# An antibody Fv against an acidic surface of a MerR family regulator

A lone phenylalanine, set among glutamates, marked the site studied here. It belonged to a MerR family transcriptional regulator from Flavobacteriales, and the sequence used may represent a single domain.

Target sequence: MDTQELIIVEVFCETYQIEMTLFQDLEEFGLIETITQNNTKYIYENELSKIQKILRLQSDLNINNEGIEVVLELLNKIDNLHQEVRYLKNRLDLYE

Starting Fv: VH: EVQLQESGPSLVKPSQTLSLTCSVTGDPYFSGQHSWIRKFPGNKLEYMGYIRRYDKTFYHPSLKSRISITRDTSKNQYYLQLNSVTTEDTATYYCASYPPSVWGAGTTVTVSS VL: DIVLTQSPATLSVTPGDSVSLSCRASQSVSSSLHWYQQKSHESPRLLIKYASTLMSGIPSRFSGSGSGTDFTLSINSVETEDFGMYFCQQRWSPPYTFGGGTKLEIK

Modelled complex:
């Protein structure tokens, strides 16, 4: 069973100097997912890369939450298309 | 500007399914959490649940066995279905989005035989 | 569920008075406590998010304070347009529960 590591949200925000209200805005918008256990919020460690990307889009590029959501959705669509192209190329290799 | 408007029946008989529609205008991205909230006689507000991107939902535990929230982004609509209603489900039903906080005008639903 | 207890249930005041409304949470909600106003025949309107952040377009006579479990909404010099119901809502953990409300009415 793969055990996903958890990071306390308050610790994460303190460590990366992120305002808690900014984090909560992103969470409520649906850009960041958390888990609550015993009234303590956590994030999965394997989500850190995505969360840091969201923060860079917001902080460095000043993209609003709606724009960030569009960027993430477009990136997801690109990934899906890459998988489809890879699948189709593998099928073509079988006939060539 | 984002606007929300509830529509559906104002009277439903006990044991039937309450079905409501929220029409969303001015939000071409249909982003954030899209919720249903109801206000009982006596001014008590209850958060019923939400739907968000990738059709992820949350339902209040007391309603989980009989609630369904769905959406159709091509129509800019999301929906509430509440099965097996009783007179205790009589309330004003609001659709609301967050963030930003925007509420519909509300629709009063009476459950009565 | 996180229970929010609002007090008083009814607050009778004269325009010009300053008032404070209380919201107490059954467990910590950090600063994720929001205040709404609902006037008769209207839908709720968000006044303050995250305990103390005043929403755009809301008069500066409204202010909020608190964190954890104890929160206060203050109205400095109540105006006639302020009468109505006030609700707190926590958005720390779903379900995003509401308080029972405080009715602000004219004396």
């Amino acid at each position: 069973m793969d055990t996903q590591e958890l990071i306390i949200v308050e610790v994460f925000c303190e460590t990366y100097q992120i305002e808690m209200t900014l984090f909560q805005d992103l969470e409520e918008f649906g850009l960041i997912e958390t888990i609550t256990q015993n009234n303590t919020k956590y994030i999965y460690e394997n989500e850190l890369s995505k969360i840091q990307k969201i923060l860079r889009l917001q902080s460095d590029l000043n993209i609003n939450n709606e724009g960030i959501e569009v960027v993430l959705e477009l990136l997801n669509k690109i990934d899906n298309l890459h998988q489809e192209v890879r699948y189709l190329k593998n099928r073509l290799d079988l006939y060539e | 500007e984002v606007q929300l408007q509830e529509s559906g029946p104002s009277l439903v008989k006990p044991s039937q399914t309450l079905s409501l529609t929220c029409s969303v205008t001015g939000d071409p991205y249909f982003s954030g959490q899209h919720s249903w909230i109801r206000k009982f006689p006596g001014n008590k507000l209850e958060y019923m649940g939400y739907i968000r991107r990738y059709d992820k939902t949350f339902y209040h535990p007391s309603l989980k066995s009989r609630i369904s929230i769905t959406r159709d982004t091509s129509k800019n609509q999301y929906y509430l279905q509440l099965n097996s209603v009783t007179t205790e489900d009589t309330a004003t039903y609001y659709c609301a989005s967050y963030p930003p906080s925007v509420w519909g005008a509300g629709t009063t639903v009476t459950v009565s035989s | 569920d996180i229970v929010l207890t609002q007090s008083p249930a009814t607050l009778s005041v004269t325009p010009g008075d300053s008032v404070s409304l209380s919201c107490r949470a059954s467990q910590s909600v950090s600063s994720s406590l929001h205040w709404y106003q609902q006037k008769s025949h209207e839908s709720p309107r968000l006044l303050i998010k995250y305990a103390s952040t005043l929403m755009s377009g809301i008069p500066s006579r409204f202010s909020g304070s608190g964190s954890g479990t104890d929160f206060t909404l203050s109205i400095n010099s109540v105006e006639t347009e302020d009468f109505g119901m006030y609700f707190c809502q926590q958005r720390w953990s779903p379900p995003y529960t509401f308080g029972g409300g405080t009715k602000l009415e004219i004396k």

All structures and outcomes were predicted by computation, and none was checked by experiment. Numbering runs sequentially along each chain rather than by an antibody convention. Binder residues are labelled heavy or light, and unlabelled residues belong to the target.

The phenylalanine, F29, lay in a helix with D25, E27 and E28. In the starting model, both chains converged on E28, the heavy chain also reached E33, E69 and E73, and the light chain met N39 and K41. A script chose the substitutions, and each design was compared with the best so far, called the baseline.

## The acidic helices and the N39 loop

With heavy Q33R/R53K/P99N adopted, the binder was predicted to bind more tightly. In CDR-H1, heavy R33 kept the glutamine's hydrogen bond to the E28 backbone and added one to that of E27. Heavy K53 in CDR-H2 retained a salt bridge to E73 but not E69, while heavy N99 in CDR-H3 largely gave up the proline's contact with E28 and F29. Added positive charge plausibly suited this acidic surface, although no single substitution could be credited. All three were carried forward.

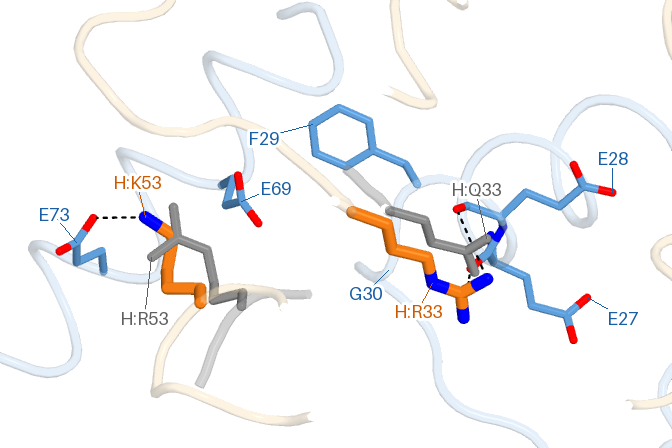
Heavy Q33R and R53K near E27, E28, E69 and E73, with old side chains in gray, new ones in orange and target residues in blue. Only one of the repeated predictions is pictured each time, with dashes for its possible hydrogen bonds; the text goes by what most predictions agree on, which may be fewer bonds.

Against this baseline, light Q27L won on predicted affinity. The CDR-L1 glutamine had hydrogen-bonded to N39, whereas leucine simply rested against it, and light W92 gained a hydrogen bond to the N39 backbone. Nonpolar contact may have served this loop better than an exposed hydrogen bond competing with water. The leucine was retained.

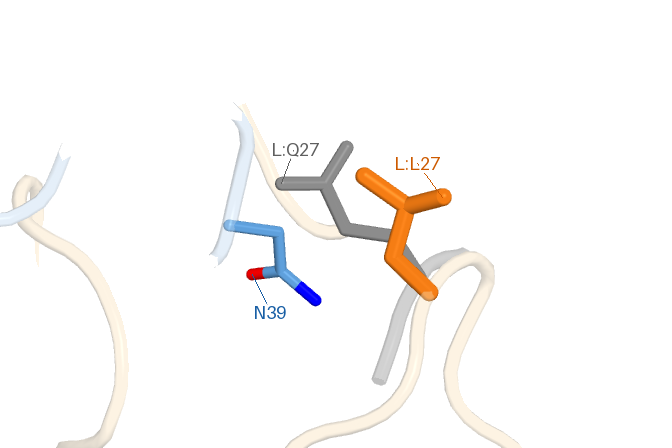
Light Q27L beside N39.

## CDR-H1 beside F29

Given heavy S31G, the binder was expected to bind worse. Serine had lain against E66, but glycine only grazed F29, and the hydrogen bonds from heavy G32 to E69 and from heavy R33 to the E28 backbone disappeared. A more flexible loop may have held these neighbours less well, and the serine stayed.

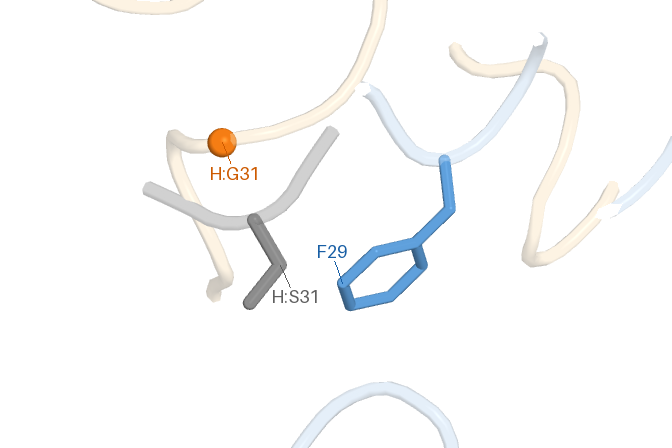
Heavy S31G near F29, with the old binder superimposed on the new pose.

Heavy G32I seemed to diminish affinity in the model. Isoleucine gained contact with F29 in place of the glycine's backbone hydrogen bond to E69, while heavy R33 lost its interactions with E28 and its backbone bond to F29. The branched side chain probably crowded the loop, so that an attractive hydrophobic contact came at its neighbour's expense. It was discarded.

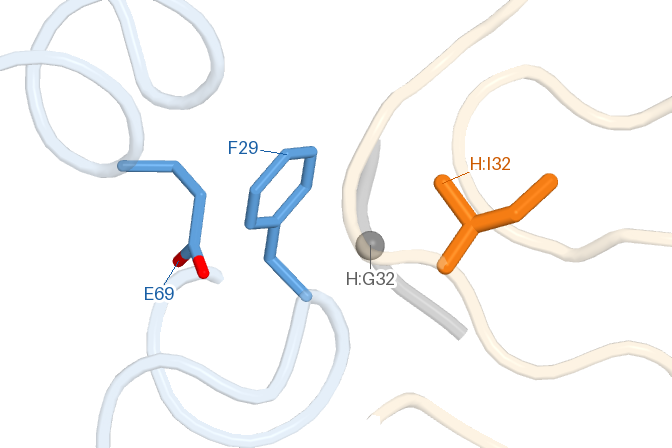
Heavy G32I with F29 and E69.

Once heavy R33F was introduced, predicted binding was looser. Phenylalanine still touched E28 but could not reproduce the arginine's hydrogen bonds to the E27 and E28 backbone, and heavy R52 lost its salt bridge to E33. Backbone carbonyls near the end of a helix often lack partners, which suggested that this position wanted a hydrogen-bond donor. Arginine was kept.

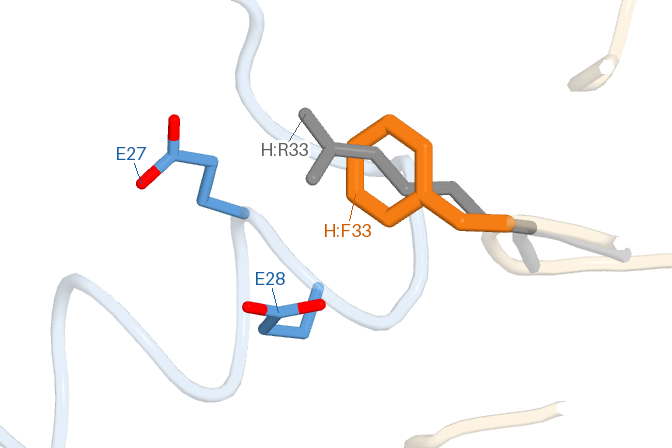
Heavy R33F near E27 and E28, with the old binder overlaid on the new pose.

## CDR-L1 and the edges of the site

Light S30R surpassed the baseline in computed affinity. The CDR-L1 serine had only brushed M20 and Q24, whereas arginine reached E10, formed a salt bridge with it and hydrogen-bonded to the N39 backbone. Its length and charge apparently brought another acidic residue into use. Elsewhere, heavy R33 gained a salt bridge to E28 and heavy Y54 a hydrogen bond to E73, although some CDR-H1 contacts lapsed. This design became the baseline.

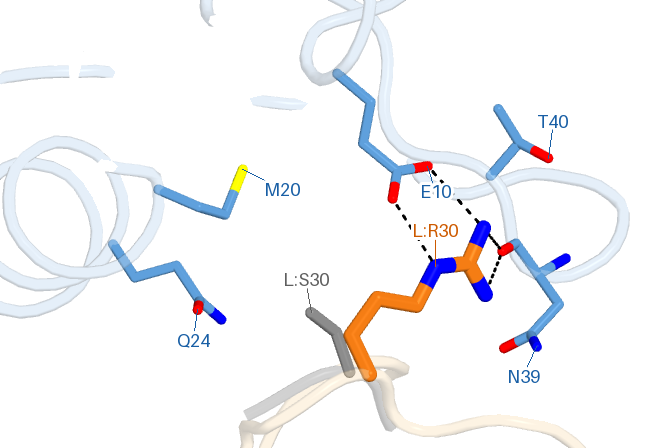
Light S30R among E10, M20, Q24, N39 and T40.

With light S28N, the binder was expected to bind no differently. Both residues hydrogen-bonded to N39 through their own backbone, so exchanging one small polar side chain for another presumably mattered little. The baseline stood.

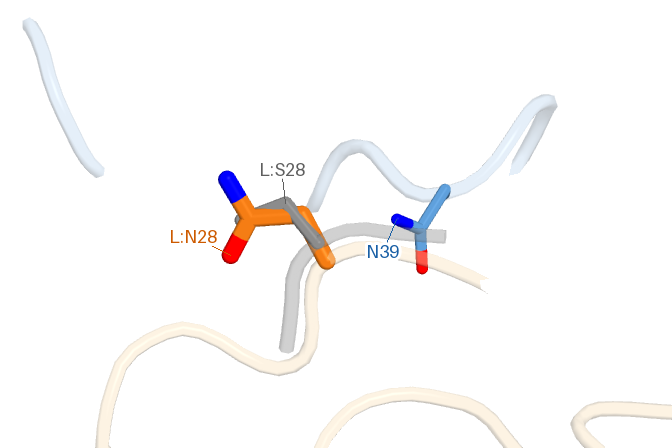
Light S28N beside N39.

Heavy Y54G with light S28N/T53Q appeared to leave predicted affinity intact. Glycine removed the CDR-H2 tyrosine's hydrogen bond to E73, light N28 preserved the backbone bond to N39, and light Q53 in CDR-L2 came just within reach of T21. Contacts gained in CDR-H1 may have offset the losses, or the affected contacts may have been worth little. None of the three was kept.

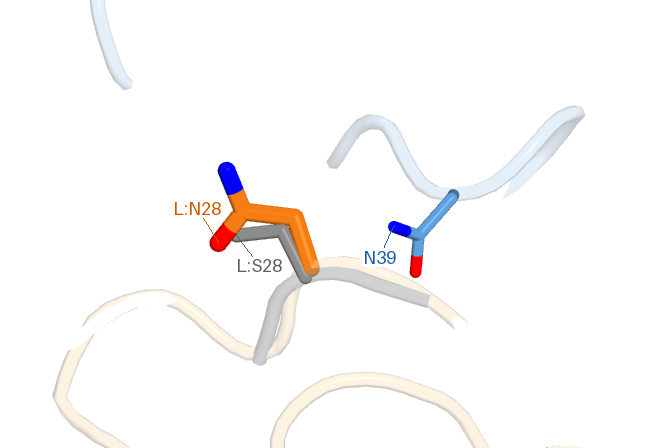
Light S28N, one of this design's substitutions, next to N39.

## Around E28

On receiving heavy S31R/R33L and light P94A, the binder bound more loosely in the model. Heavy R31 added contact with E66 to that with F29, but formed no salt bridge. Heavy L33 touched E28 without the arginine's salt bridge or its bond to the E27 backbone, and light A94 in CDR-L3 lost the proline's contact with T36. The result echoed the earlier nonpolar replacement at heavy 33, though blame could not be apportioned. The design was set aside.

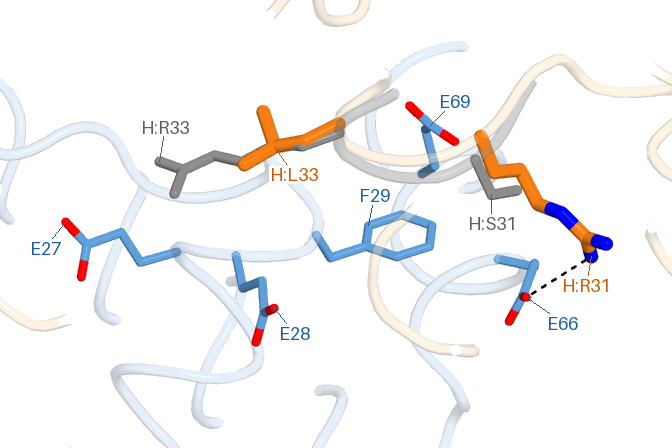
Heavy S31R and R33L near E27, E28, F29, E66 and E69.

Heavy R33N with light S28N/Y50F tied with the baseline on predicted affinity. Heavy N33 lost the salt bridge but hydrogen-bonded to the backbone of E28 and F29. Light F50 in CDR-L2 gave up the tyrosine's hydrogen bond to D25 while keeping its ring against T21, Q24 and D25 and adding E28, and light N28 behaved as before. The tie, which changed nothing in the baseline, suggested that a neutral donor could serve at heavy 33, at least in this combination.

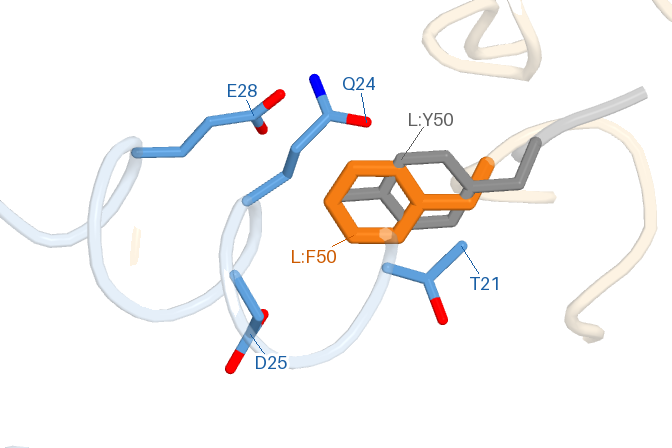
Light Y50F against T21, Q24, D25 and E28.

## The surrounding loops of both chains

Given heavy F58Y, the binder was predicted to bind much as before. Neither ring at this CDR-H2 position made lasting contact with the target, so the added hydroxyl had no partner there. A new salt bridge from light K49 to D25 brought no evident benefit, and phenylalanine remained.

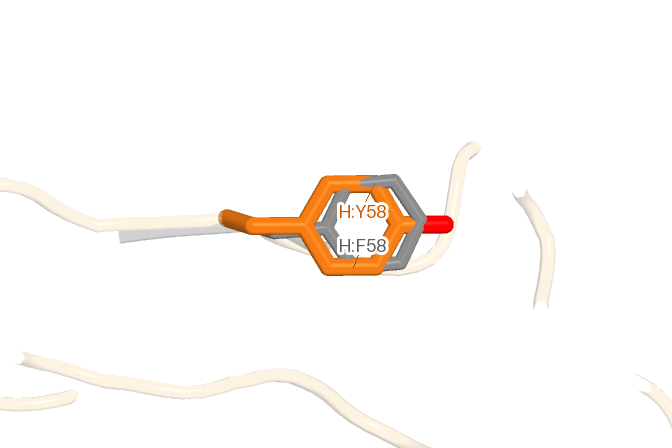
Heavy F58Y, with no target residue close enough to be drawn.

Heavy P100K seemed to preserve computed affinity. Neither proline nor lysine engaged the target from this CDR-H3 position, which suggested that positive charge was of little use without a partner in reach. Heavy R33 lost its salt bridge to E28 and light Y50 its hold on D25, and the contacts did not explain why this went unpenalized. The lysine was not adopted.

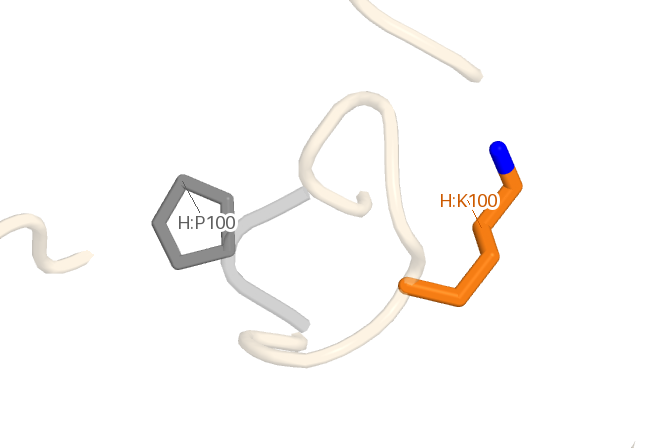
Heavy P100K, with the old binder placed on the new pose and no target residue near enough to show.

With heavy Y54G alone, predicted binding was about as tight as before. The hydrogen bond to E73 vanished along with the ring. It was evidently dispensable, perhaps because heavy K53 already paired with that glutamate. The baseline kept its tyrosine.

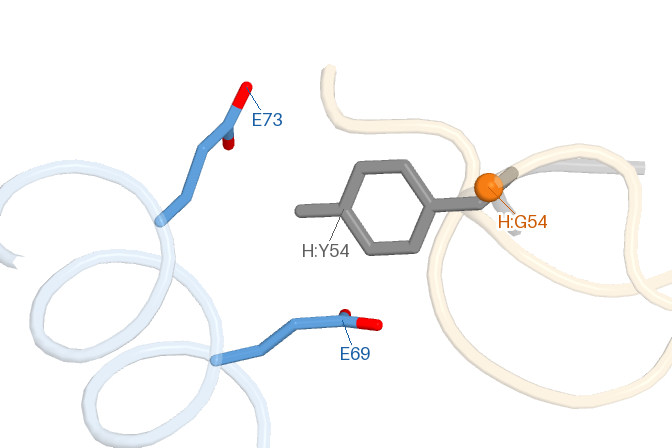
Heavy Y54G near E69 and E73.

Against the baseline, heavy G32E with light S28Y/W92H lost heavily on predicted affinity. The complex could not be modelled reliably, so only the former contacts were informative. Light W92 in CDR-L3 had lain against E10, M20, Q24 and K41 and hydrogen-bonded to N39 and K41, light S28 had bonded to N39, and heavy G32 had skimmed F29. Shrinking the tryptophan, placing a carboxylate near an acidic surface and enlarging light 28 were all possible causes. All three were rejected.

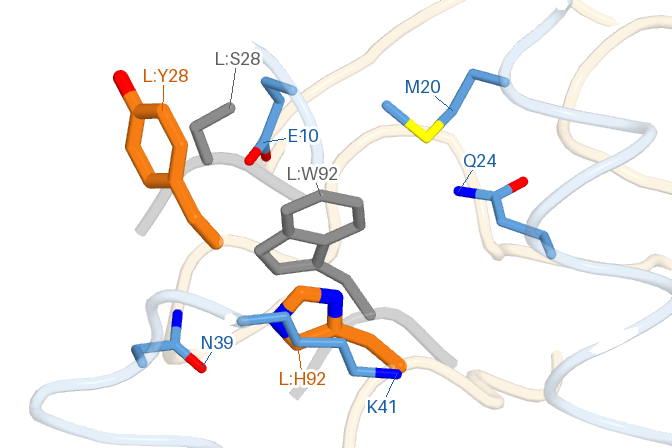
Light W92H and S28Y with E10, M20, Q24, N39 and K41.

Given heavy R33H/K53H and light P94L, the binder was expected to bind less well. The histidines formed hydrogen bonds, heavy H33 with the E28 and F29 backbone and heavy H53 with E69, but the salt bridges to E28, E69 and E73 were gone, as suited a mostly uncharged side chain. Light L94 also lost contact with T36. Reduced charge was a likely but unisolated cause, and the design was dropped.

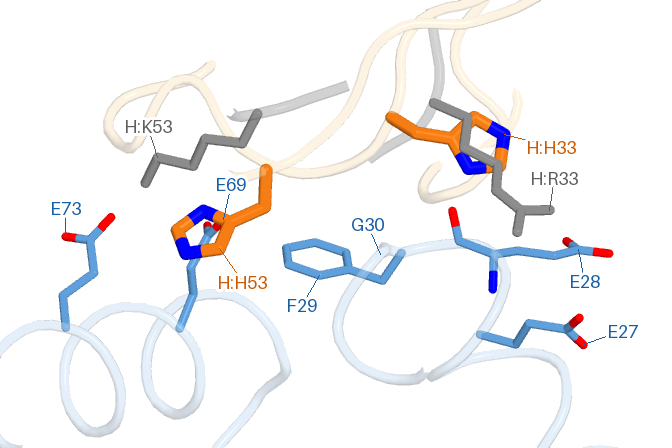
Heavy R33H and K53H near E27, E28, E69 and E73.

Light T53Q on its own appeared to leave modelled affinity unchanged. Threonine had made no stable contact, and the longer glutamine only grazed T21, probably too lightly to matter. It was not carried forward.

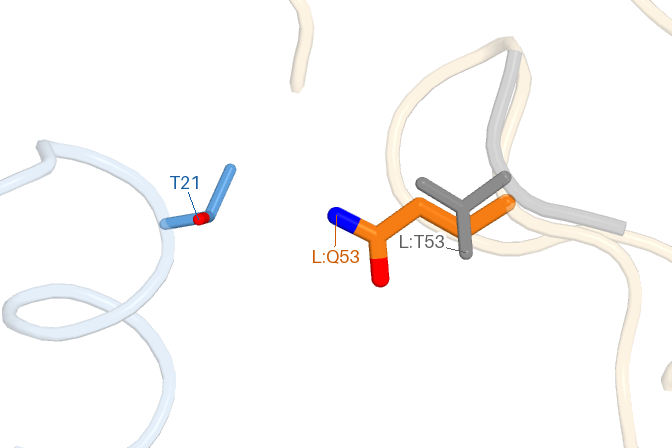
Light T53Q near T21.

## The interface as a whole

The best design combined heavy Q33R/R53K/P99N with light Q27L/S30R. Its interface was modelled with confidence, and it was predicted to bind far better than the starting Fv.

Final Fv: VH: EVQLQESGPSLVKPSQTLSLTCSVTGDPYFSGRHSWIRKFPGNKLEYMGYIRKYDKTFYHPSLKSRISITRDTSKNQYYLQLNSVTTEDTATYYCASYNPSVWGAGTTVTVSS VL: DIVLTQSPATLSVTPGDSVSLSCRASLSVRSSLHWYQQKSHESPRLLIKYASTLMSGIPSRFSGSGSGTDFTLSINSVETEDFGMYFCQQRWSPPYTFGGGTKLEIK

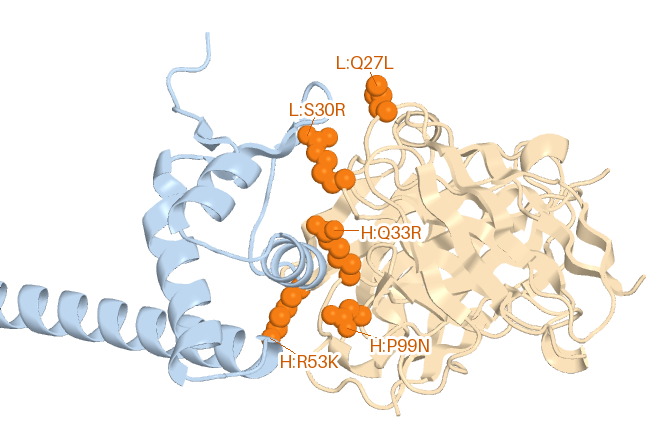
The final complex, with the target in pale blue, the binder in pale orange and side chains differing from the start as orange spheres.

The predictions favored positive side chains placed within reach of particular glutamates: light R30 at E10, heavy R33 and light R91 at E28, heavy R52 at E33, and heavy K53 at E69 and E73. Heavy R52 and light R91 were never varied, so their importance was inferred from contacts alone. Heavy 33 appeared to need a donor for the target's backbone, with arginine the best supported and asparagine tolerated in one combination.

On the light chain, the models favored leucine at 27 against N39 and were consistent with a large aromatic at 92, a ring at 50 and proline at 94, although those three were altered only in combinations. Heavy 54, 58 and 100 and light 28 and 53 accepted the replacements tested singly, without predicted gain. The predictions argued against nonpolar residues at heavy 33, glycine at heavy 31 and bulk at heavy 32, and, less directly, against trading the charged contacts for histidines or introducing acid near this already acidic surface.